Researcher: The target is a Desulfovibrionaceae protein containing a HicB-like antitoxin domain, possibly shown only in part: MRYPLLVSKDAGSSYGGILPDFPGCYPMGETLDELLDNVQDAVETWMLGEDPEIFPQPSRLEDVQRLEEADGKVLLLVEVNPDFLDSTPQRINITVPRYALGLIDKAAKASGSTRSAYLVSSALERVQPRG

The starting nanobody, numbered sequentially rather than by an antibody scheme, is: QVQLQESGGGLVEAGGSLRLSCLGSGLTHILFIMGWFRQAPGKEREFVASIKLDRGRTNYADSVKGRFTISRDNAKNTVYLQMSSLKPEDTAVYYCAGRSYGGRAVWGQGTQVTVSS

A model of the two together, with the target as the first chain:
């Protein structure tokens, strides 16, 4: 989904961002591209202690333009992906060698988890750089 | 299911240091972010620090920047909060939290940190 971002740059400094729909969320970057790349991480951090149901809807651009904090700033639209909050399961089909499936099921049982939970956890371990 | 358990709290003099640990158990690799919050008596719970578990990106509350460091040891399923230059206003119950892929948040039980003057 797309959200308004207010962008400013102080002389000799990095770019600062304000996401009006996320009060207190202030992404930063040394370049504009870095600021934009950091928006998703800033939103994910902002949500850490919150329930998914409080995830805000985007404000209209014309409403953001009227805010006092918008004065003297550049208004951009940025992509924020809320899918990190989406608990909707997706069914997939995979092909697994017979012997390997037996090993996977034994390991899942030993860890007290389902086949699906074990597979997801194990794959995500490889996403983490030191896991 | 993921469970989080804090340790390392205690009494420390102002200017001192303390390291909190948050041990994860269960399917911990479904967590993509972990962090610390604190709640002082009569105050709302406030954010302290966070770390993304994929790339290690950190974020800090302004009140602790330069004094606190969050780090991780994925091999031990543990996140640390190194606190230094502690002040009496850092006195609070510190909570570990994590968010899973698919939106589930997990909280620890909390550990008391008391900073005496």
């Amino acid at each position: 989904m797309r959200y308004p971002l207010l962008v400013s740059k102080d002389a000799g400094s990095s770019y600062g961002g304000i996401l009006p729909d996320f009060p207190g969320c202030y992404p930063m970057g040394e370049t504009l591209d870095e600021l934009l790349d950091n928006v998703q991480d800033a939103v994910e951090t902002w949500m850490l202690g919150e329930d998914p149901e409080i995830f805000p809807q985007p404000s209209r651009l014309e409403d953001v333009q009227r805010l006092e904090e918008a004065d003297g700033k550049v208004l951009l639209l940025v992509e924020v992906n809320p899918d990190f909050l989406d608990s909707t399961p997706q069914r997939i089909n995979i092909t697994v060698p017979r012997y390997a499936l037996g090993l996977i099921d034994k390991a899942a049982k030993a860890s007290g988890s389902t086949r699906s939970a074990y597979l997801v956890s194990s794959a995500l371990e490889r996403v983490q750089p030191r896991g | 299911q993921v469970q989080l358990q804090e340790s390392g709290g205690g009494l420390v003099e102002a200017g001192g240091s303390l390291r909190l640990s948050c041990l994860g158990s269960g399917l911990t690799h479904i967590l993509f972010i972990m962090g610390w919050f604190r709640q002082a008596p009569g105050k709302e719970r406030e954010f302290v620090a966070s770390i993304k578990l994929d790339r290690g990106r950190t974020n800090y509350a302004d009140s602790v920047k330069g004094r606190f460091t969050i780090s991780r040891d994925n091999a031990k399923n543990t996140v640390y909060l190194q606190m230094s230059s502690l002040k009496p206003e850092d006195t609070a119950v510190y909570y570990c939290a994590g968010r899973s892929y698919g939106g589930r948040a997990v909280w620890g039980q909390g550990t008391q940190v008391t900073v005496s003057s």

Modeller: All structures and binding outcomes here are computed predictions, not measurements.

Researcher: Take His29→Leu/Gly98→Met. The binder's His29, in CDR1, rests against target Glu125, while Gly98, in CDR3, grazes target Leu48. Is predicted binding better or worse?

Modeller: Far worse, with no reliable pose. Losing a polar ring beside Glu125 or crowding Leu48 could be responsible, but the two replacements can't be separated. The starting design remains the incumbent, our best so far.

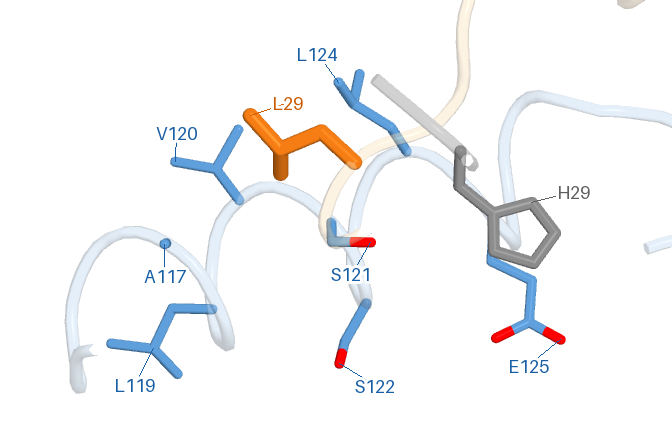
His29→Leu laid onto the earlier pose near target Ser121, Leu124 and Glu125, with the old side chain gray, the new one orange and target residues blue. These views use one predicted model apiece and draw its polar contacts as dashes; the description keeps to bonds found in a majority of the models.

Researcher: In CDR3, Gly102 makes a backbone-to-backbone hydrogen bond with target Phe84. Does Gly102→His diminish predicted binding?

Modeller: Yes, it is diminished, and the complex has no dependable pose. A bulky ring may be hard to accommodate where the two backbones approach so closely.

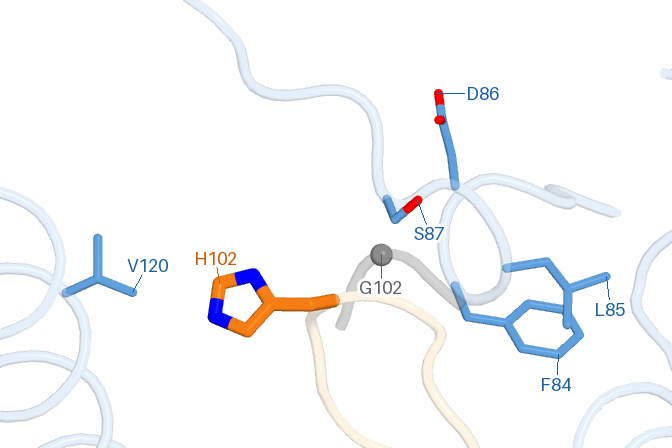
Gly102→His with target Phe84, Leu85, Asp86 and Ser87.

Researcher: Arg57, in CDR2, hydrogen-bonds to target Asn38 and lies against target Asp41, forming a salt bridge. Is Arg57→Asn expected to bind more tightly?

Modeller: Yes, more tightly, and it becomes the incumbent. Asn57 only brushes Asp41, but the binder gains hydrogen bonds from His29's backbone to target Gln128 and from Lys52 to Asp41's backbone. The benefit may come from that resettling rather than from asparagine itself.

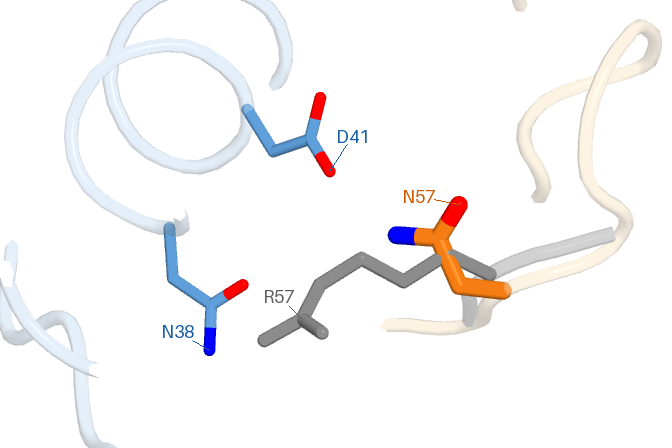
Arg57→Asn with target Asn38 and Asp41.

Researcher: Gly102 still has its backbone bond to target Phe84. How does Gly102→Ala affect the modelled bound state?

Modeller: It is destabilised, so Asn57 alone carries forward. Ala102 pairs with the backbone of target Ser87 instead. Even a methyl group seems enough to shift how this loop meets the target.

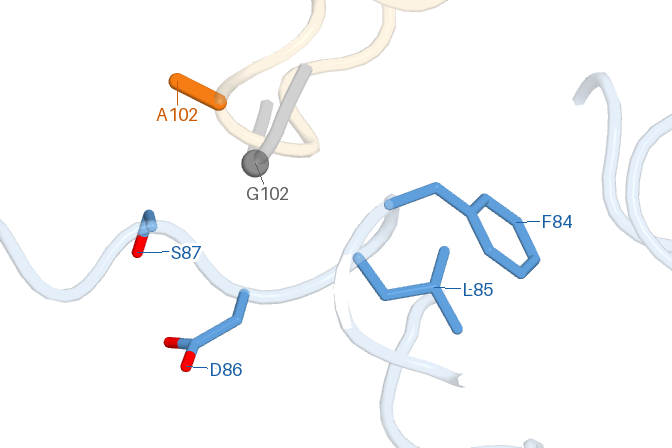
Gly102→Ala with target Phe84, Leu85, Asp86 and Ser87.

Researcher: Its CDR3 neighbour Tyr101 leans on target Leu124. How would binding shift with Tyr101→Trp?

Modeller: It is predicted to weaken. Trp101 keeps Leu124 and also reaches target Phe84, so the contacts don't explain the loss. A larger hydrophobic contact isn't automatically a better fit.

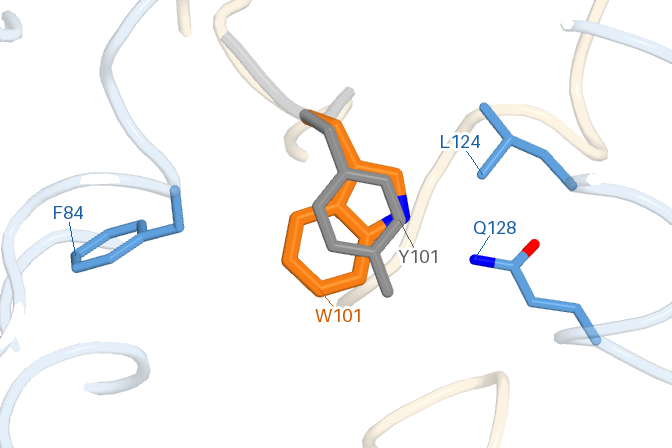
Tyr101→Trp with target Phe84, Leu124 and Gln128.

Researcher: Gly103, also in CDR3, has only a glancing contact with target Phe84. Does Gly103→Ser gain or lose predicted affinity?

Modeller: It loses affinity in the prediction. Ser103 makes no lasting target contact. Binder Tyr101 moves from Leu124 to Phe84, and although Lys52 now packs against target Asp41, Phe47 loses its packing and Asn59 its hydrogen bond with target Thr45. Glycine may permit a loop shape that seats the whole binder better.

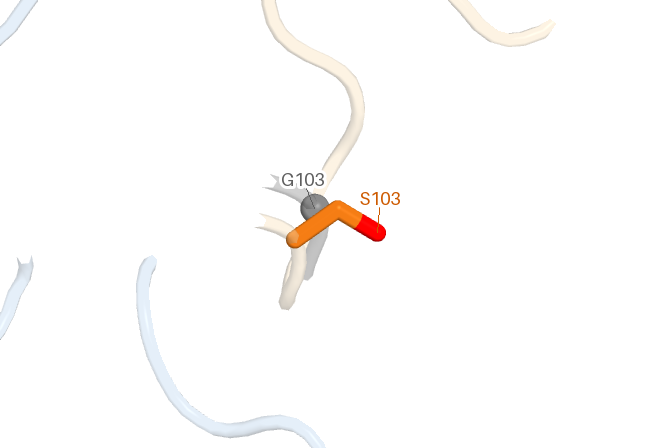
Gly103→Ser, with no target residue near enough to draw.

Researcher: Ile33, in CDR1, sits against Thr45 and Leu48 on the target. Should I expect Ile33→Ala to bind better or worse than the incumbent?

Modeller: Far worse, with no convincing pose predicted. Alanine is probably too short to cover Leu48, leaving a gap in the interface.

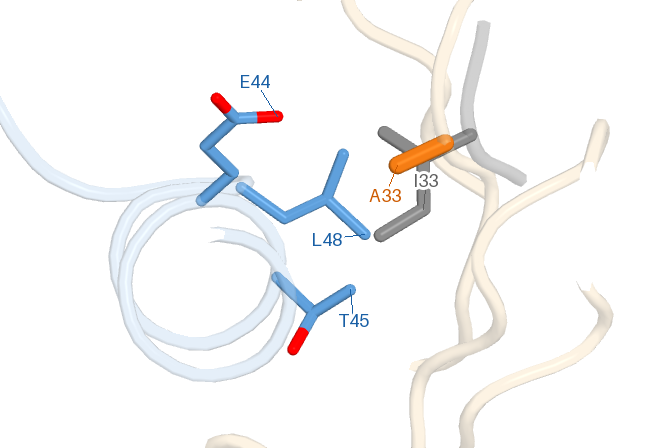
Ile33→Ala with target Glu44, Thr45 and Leu48.

Researcher: Now combine Tyr101→Trp/Gly103→Ser, replacing the residues that rest on target Leu124 and skim Phe84. Is computed binding diminished?

Modeller: Yes, greatly, and no trustworthy pose emerges. Each replacement is unfavorable alone, and together they appear to compound the disturbance to CDR3.

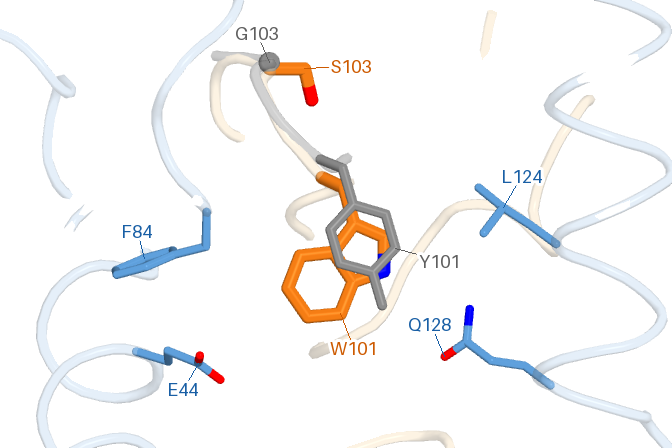
Tyr101→Trp/Gly103→Ser with target Glu44, Phe84, Leu124 and Gln128.

Researcher: Ser100, in the same loop, hardly meets target Phe84. Does Ser100→Arg bind more tightly in the model?

Modeller: No, less tightly. Arg100 is just as marginal a contact, while binder Tyr101 again trades Leu124 for Phe84. That switch also accompanies Ser103, suggesting that the tyrosine is better placed on Leu124.

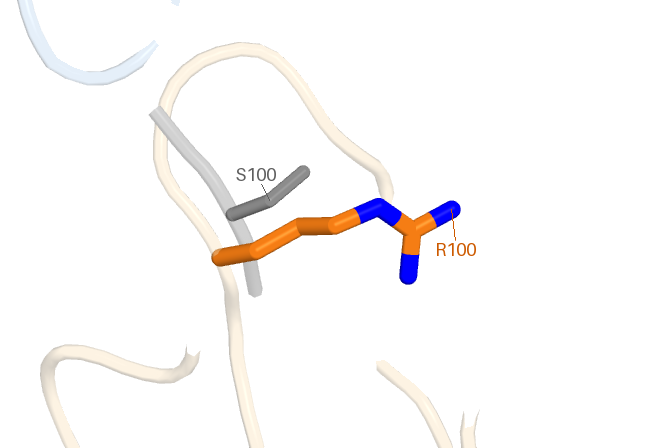
Ser100→Arg, with no target residue within drawing range.

Researcher: Gly102→Ala/Gly103→Ser replaces both the glycine bonded to target Phe84's backbone and the one that brushes that residue. What happens to the predicted bound state?

Modeller: It is strongly destabilised, and the placement becomes uncertain. Glycine allows backbone angles that most residues resist, so losing both may keep the loop from fitting. The Asn57 design remains the incumbent.

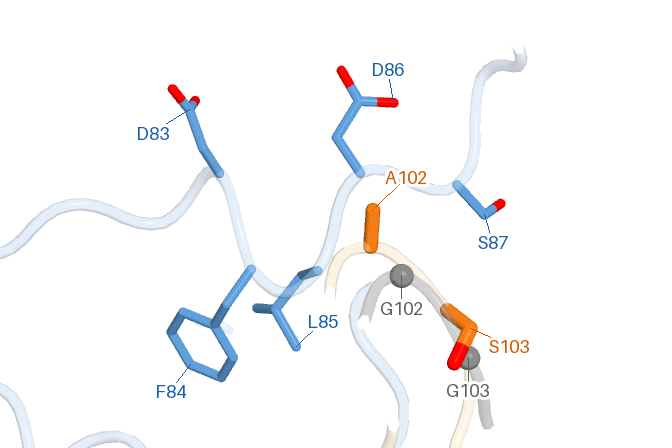
Gly102→Ala/Gly103→Ser with the target stretch from Asp83 to Ser87.

Researcher: Back at Ile33, against target Thr45 and Leu48, how would Ile33→His shift binding?

Modeller: It is predicted to strengthen, and His33 joins Asn57 in the incumbent. The ring keeps the Leu48 contact, though not Thr45. In CDR3, Arg104 now packs against target Asp51, while Ala105 meets Glu50 and hydrogen-bonds through its backbone to Asp51. Binder Phe32 leaves Glu44, and the bonds from Lys52 to Asp41's backbone and Gly102 to Phe84 disappear. Histidine seems to supply the bulk alanine lacks while letting CDR3 settle onto an acidic target loop.

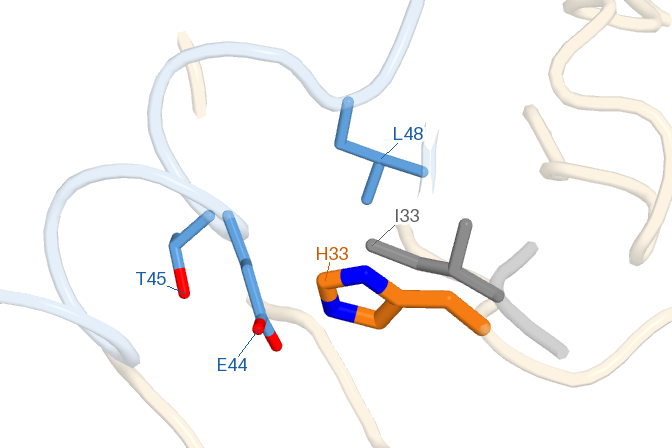
Ile33→His with target Glu44, Thr45 and Leu48.

Researcher: In this incumbent, Asn57 hydrogen-bonds to target Asp41. Does Asn57→Lys gain or lose predicted affinity?

Modeller: Neither; the prediction is about level, so Asn57 stays. Lys57 lies against Asp41 without a salt bridge, and binder His33 adds contacts with target Glu44 and Thr45. Those may offset the lost hydrogen bond.

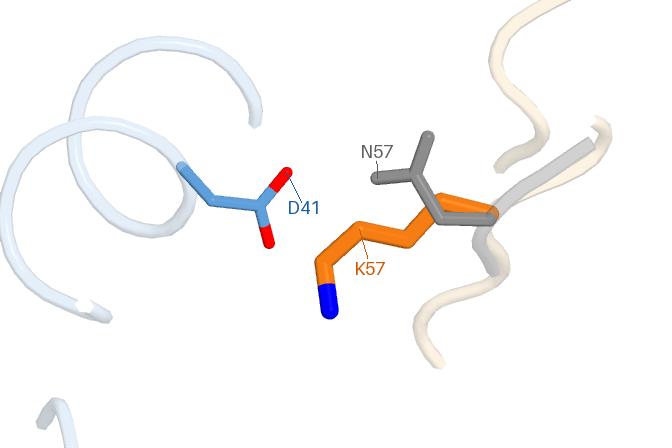
Asn57→Lys with target Asp41.

Researcher: Next is Arg99→Ser/Gly102→Pro in CDR3. Arg99 hydrogen-bonds to the backbones of target Met47 and Glu50 and rests on Phe84 and Leu85. Gly102 now just skirts Leu85 and Ser87. Is predicted binding better or worse?

Modeller: Far worse, without a credible pose. Serine can't span arginine's contacts, and proline restricts the backbone and removes its hydrogen-bond donor. Either could account for the drop.

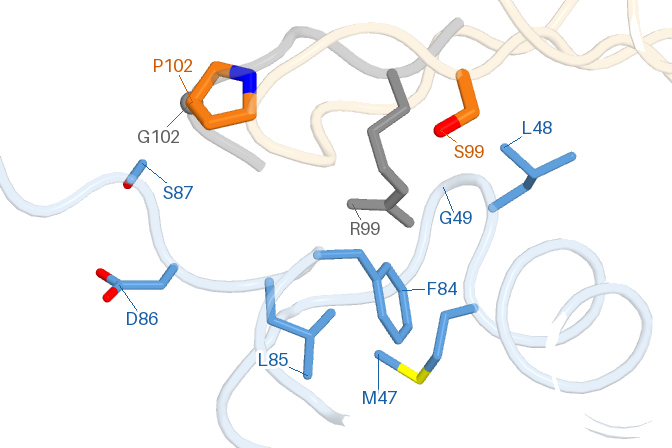
Arg99→Ser/Gly102→Pro with target Met47, Leu48, Gly49, Phe84, Leu85 and Ser87.

Researcher: Arg104 lies along target Asp51 and Pro52, with salt bridges to Asp51 and Glu53. Does Arg104→Tyr diminish modelled binding?

Modeller: Yes, severely, and the binder has no well-defined placement. Tyrosine offers a surface for packing but no positive charge, which this acidic patch probably needs.

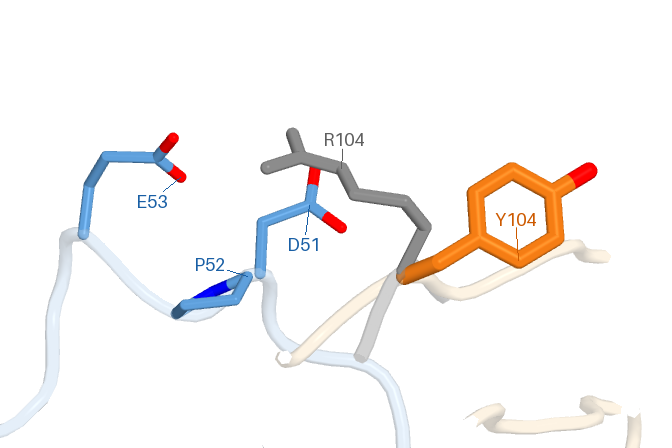
Arg104→Tyr laid onto the earlier pose beside target Asp51, Pro52 and Glu53.

Researcher: Phe32, in CDR1, packs against the target's Phe84. Is Phe32→Asp expected to bind more tightly?

Modeller: No, much less tightly, with no reliable pose. It exchanges an aromatic partner for a short, charged group, which is likely costly to shield from water beside a hydrophobic ring.

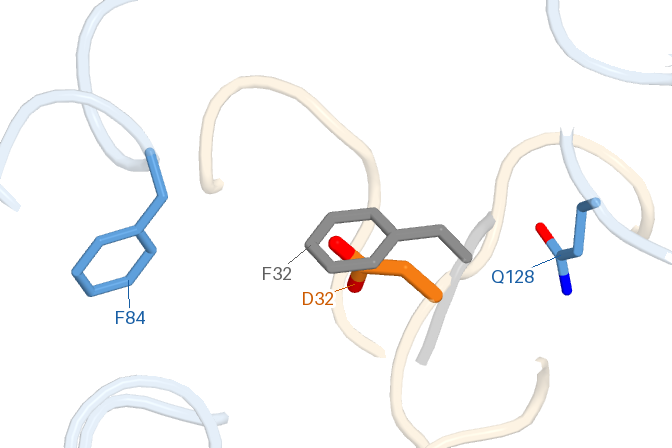
Phe32→Asp with target Phe84 and Gln128.

Researcher: What does Arg99→Glu alone do to the computed bound state? That arginine links the target's Met47 and Glu50 backbones with Phe84 and Leu85.

Modeller: The bound state is heavily destabilised, and the pose is unresolved. Arginine can donate hydrogen bonds to backbone carbonyls, whereas charged glutamate cannot, and it may also be repelled by nearby acids. This suggests that losing Arg99 contributes to the earlier paired result too.

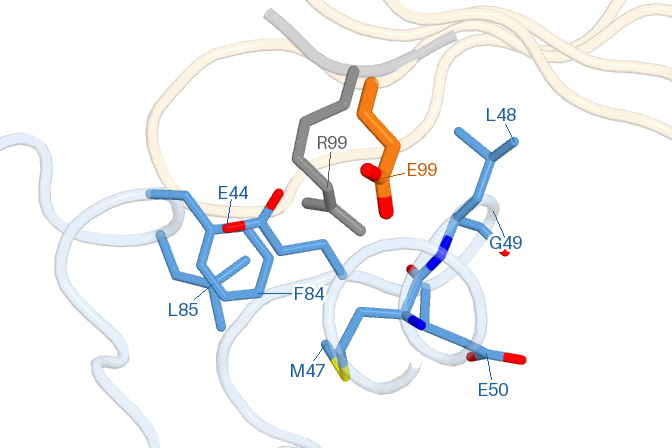
Arg99→Glu laid onto the earlier pose among target Glu44, Met47, Glu50, Phe84 and Leu85.

Researcher: Consider Asn57→Arg/Gly102→Asn. Asn57 has its hydrogen bond to target Asp41, and Gly102 lightly touches Leu85 and Ser87. How would binding shift?

Modeller: It is predicted to strengthen, making this the incumbent. Arg57 regains its hydrogen bond to target Asn38 and its packing and salt bridge with Asp41. Asn102 remains a faint contact, and binder Arg99 stops packing on Phe84. Neither replacement is isolated here, so neither gets the credit. Context may matter: the earlier losses of Gly102 alone and the benefit of removing Arg57 all precede His33, which undoes the backbone bond at 102.

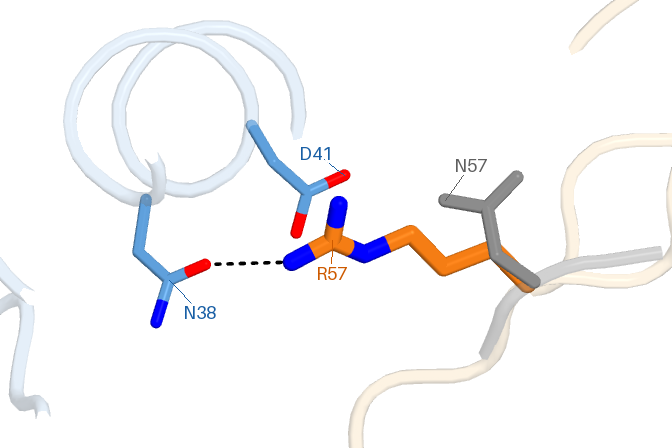
Asn57→Arg with target Asn38 and Asp41.

Researcher: Arg104 still packs against target Asp51 and Pro52 and pairs with the charges of Asp51 and Glu53. Does Arg104→Trp gain or lose predicted affinity?

Modeller: It loses a great deal in the prediction, and no dependable pose remains. As with tyrosine, aromatic bulk apparently can't substitute for the salt bridges.

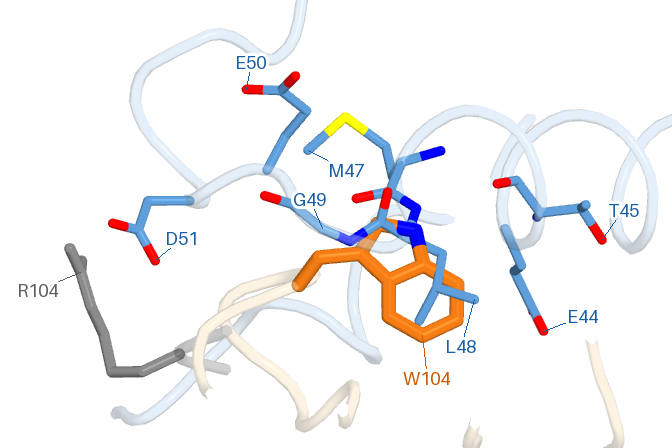
Arg104→Trp laid onto the earlier pose near target Leu48, Gly49, Glu50 and Asp51.

Researcher: Which design is best overall?

Modeller: The one carrying Ile33→His/Gly102→Asn, with position 57 back at its original arginine. It has a confidently modelled interface and is predicted to bind far better than the start: QVQLQESGGGLVEAGGSLRLSCLGSGLTHILFHMGWFRQAPGKEREFVASIKLDRGRTNYADSVKGRFTISRDNAKNTVYLQMSSLKPEDTAVYYCAGRSYNGRAVWGQGTQVTVSS

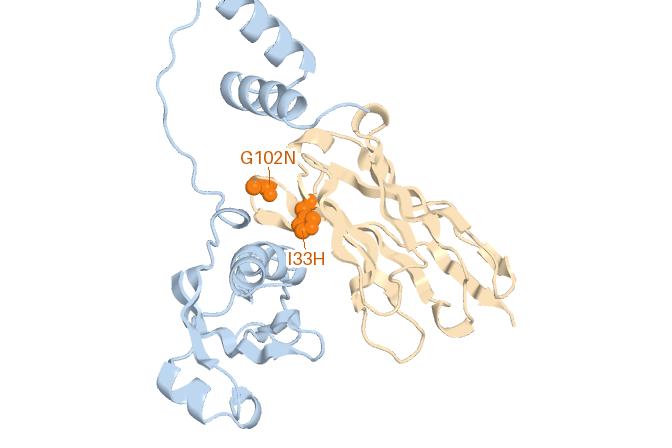
The whole final complex, with the target pale blue, the binder pale orange and side chains that differ from the start as orange spheres.

Researcher: What does this target want from a binder?

Modeller: The predictions favor positive, hydrogen-bonding side chains around hydrophobic contacts. Binder Arg104 pairs with target Asp51 and Glu53, and Arg99 bonds to the Met47 and Glu50 backbones. Binder Lys52 pairs with Asp41 and Glu44, though it is never varied. Position 57 is more forgiving, accepting arginine, asparagine or lysine depending on context.

For packing, they favor binder His33 over target Glu44, Thr45 and Leu48, Phe32 against Phe84, and Tyr101 on Leu124. The binder's framework contributes too, with Phe37, Phe47 and Trp107 covering target Leu48, Thr45 and Gly49 respectively, while its His29 reaches Ser121, Glu125 and Gln128.

They disfavor acids at binder positions 32 and 99, aromatics at 104, alanine at 33 and tryptophan at 101. Ser100 and Gly103 are best kept despite scarcely meeting the target, probably because they shape CDR3. At 102, histidine and alanine fare worse than glycine, and asparagine is supported only alongside His33 and Arg57.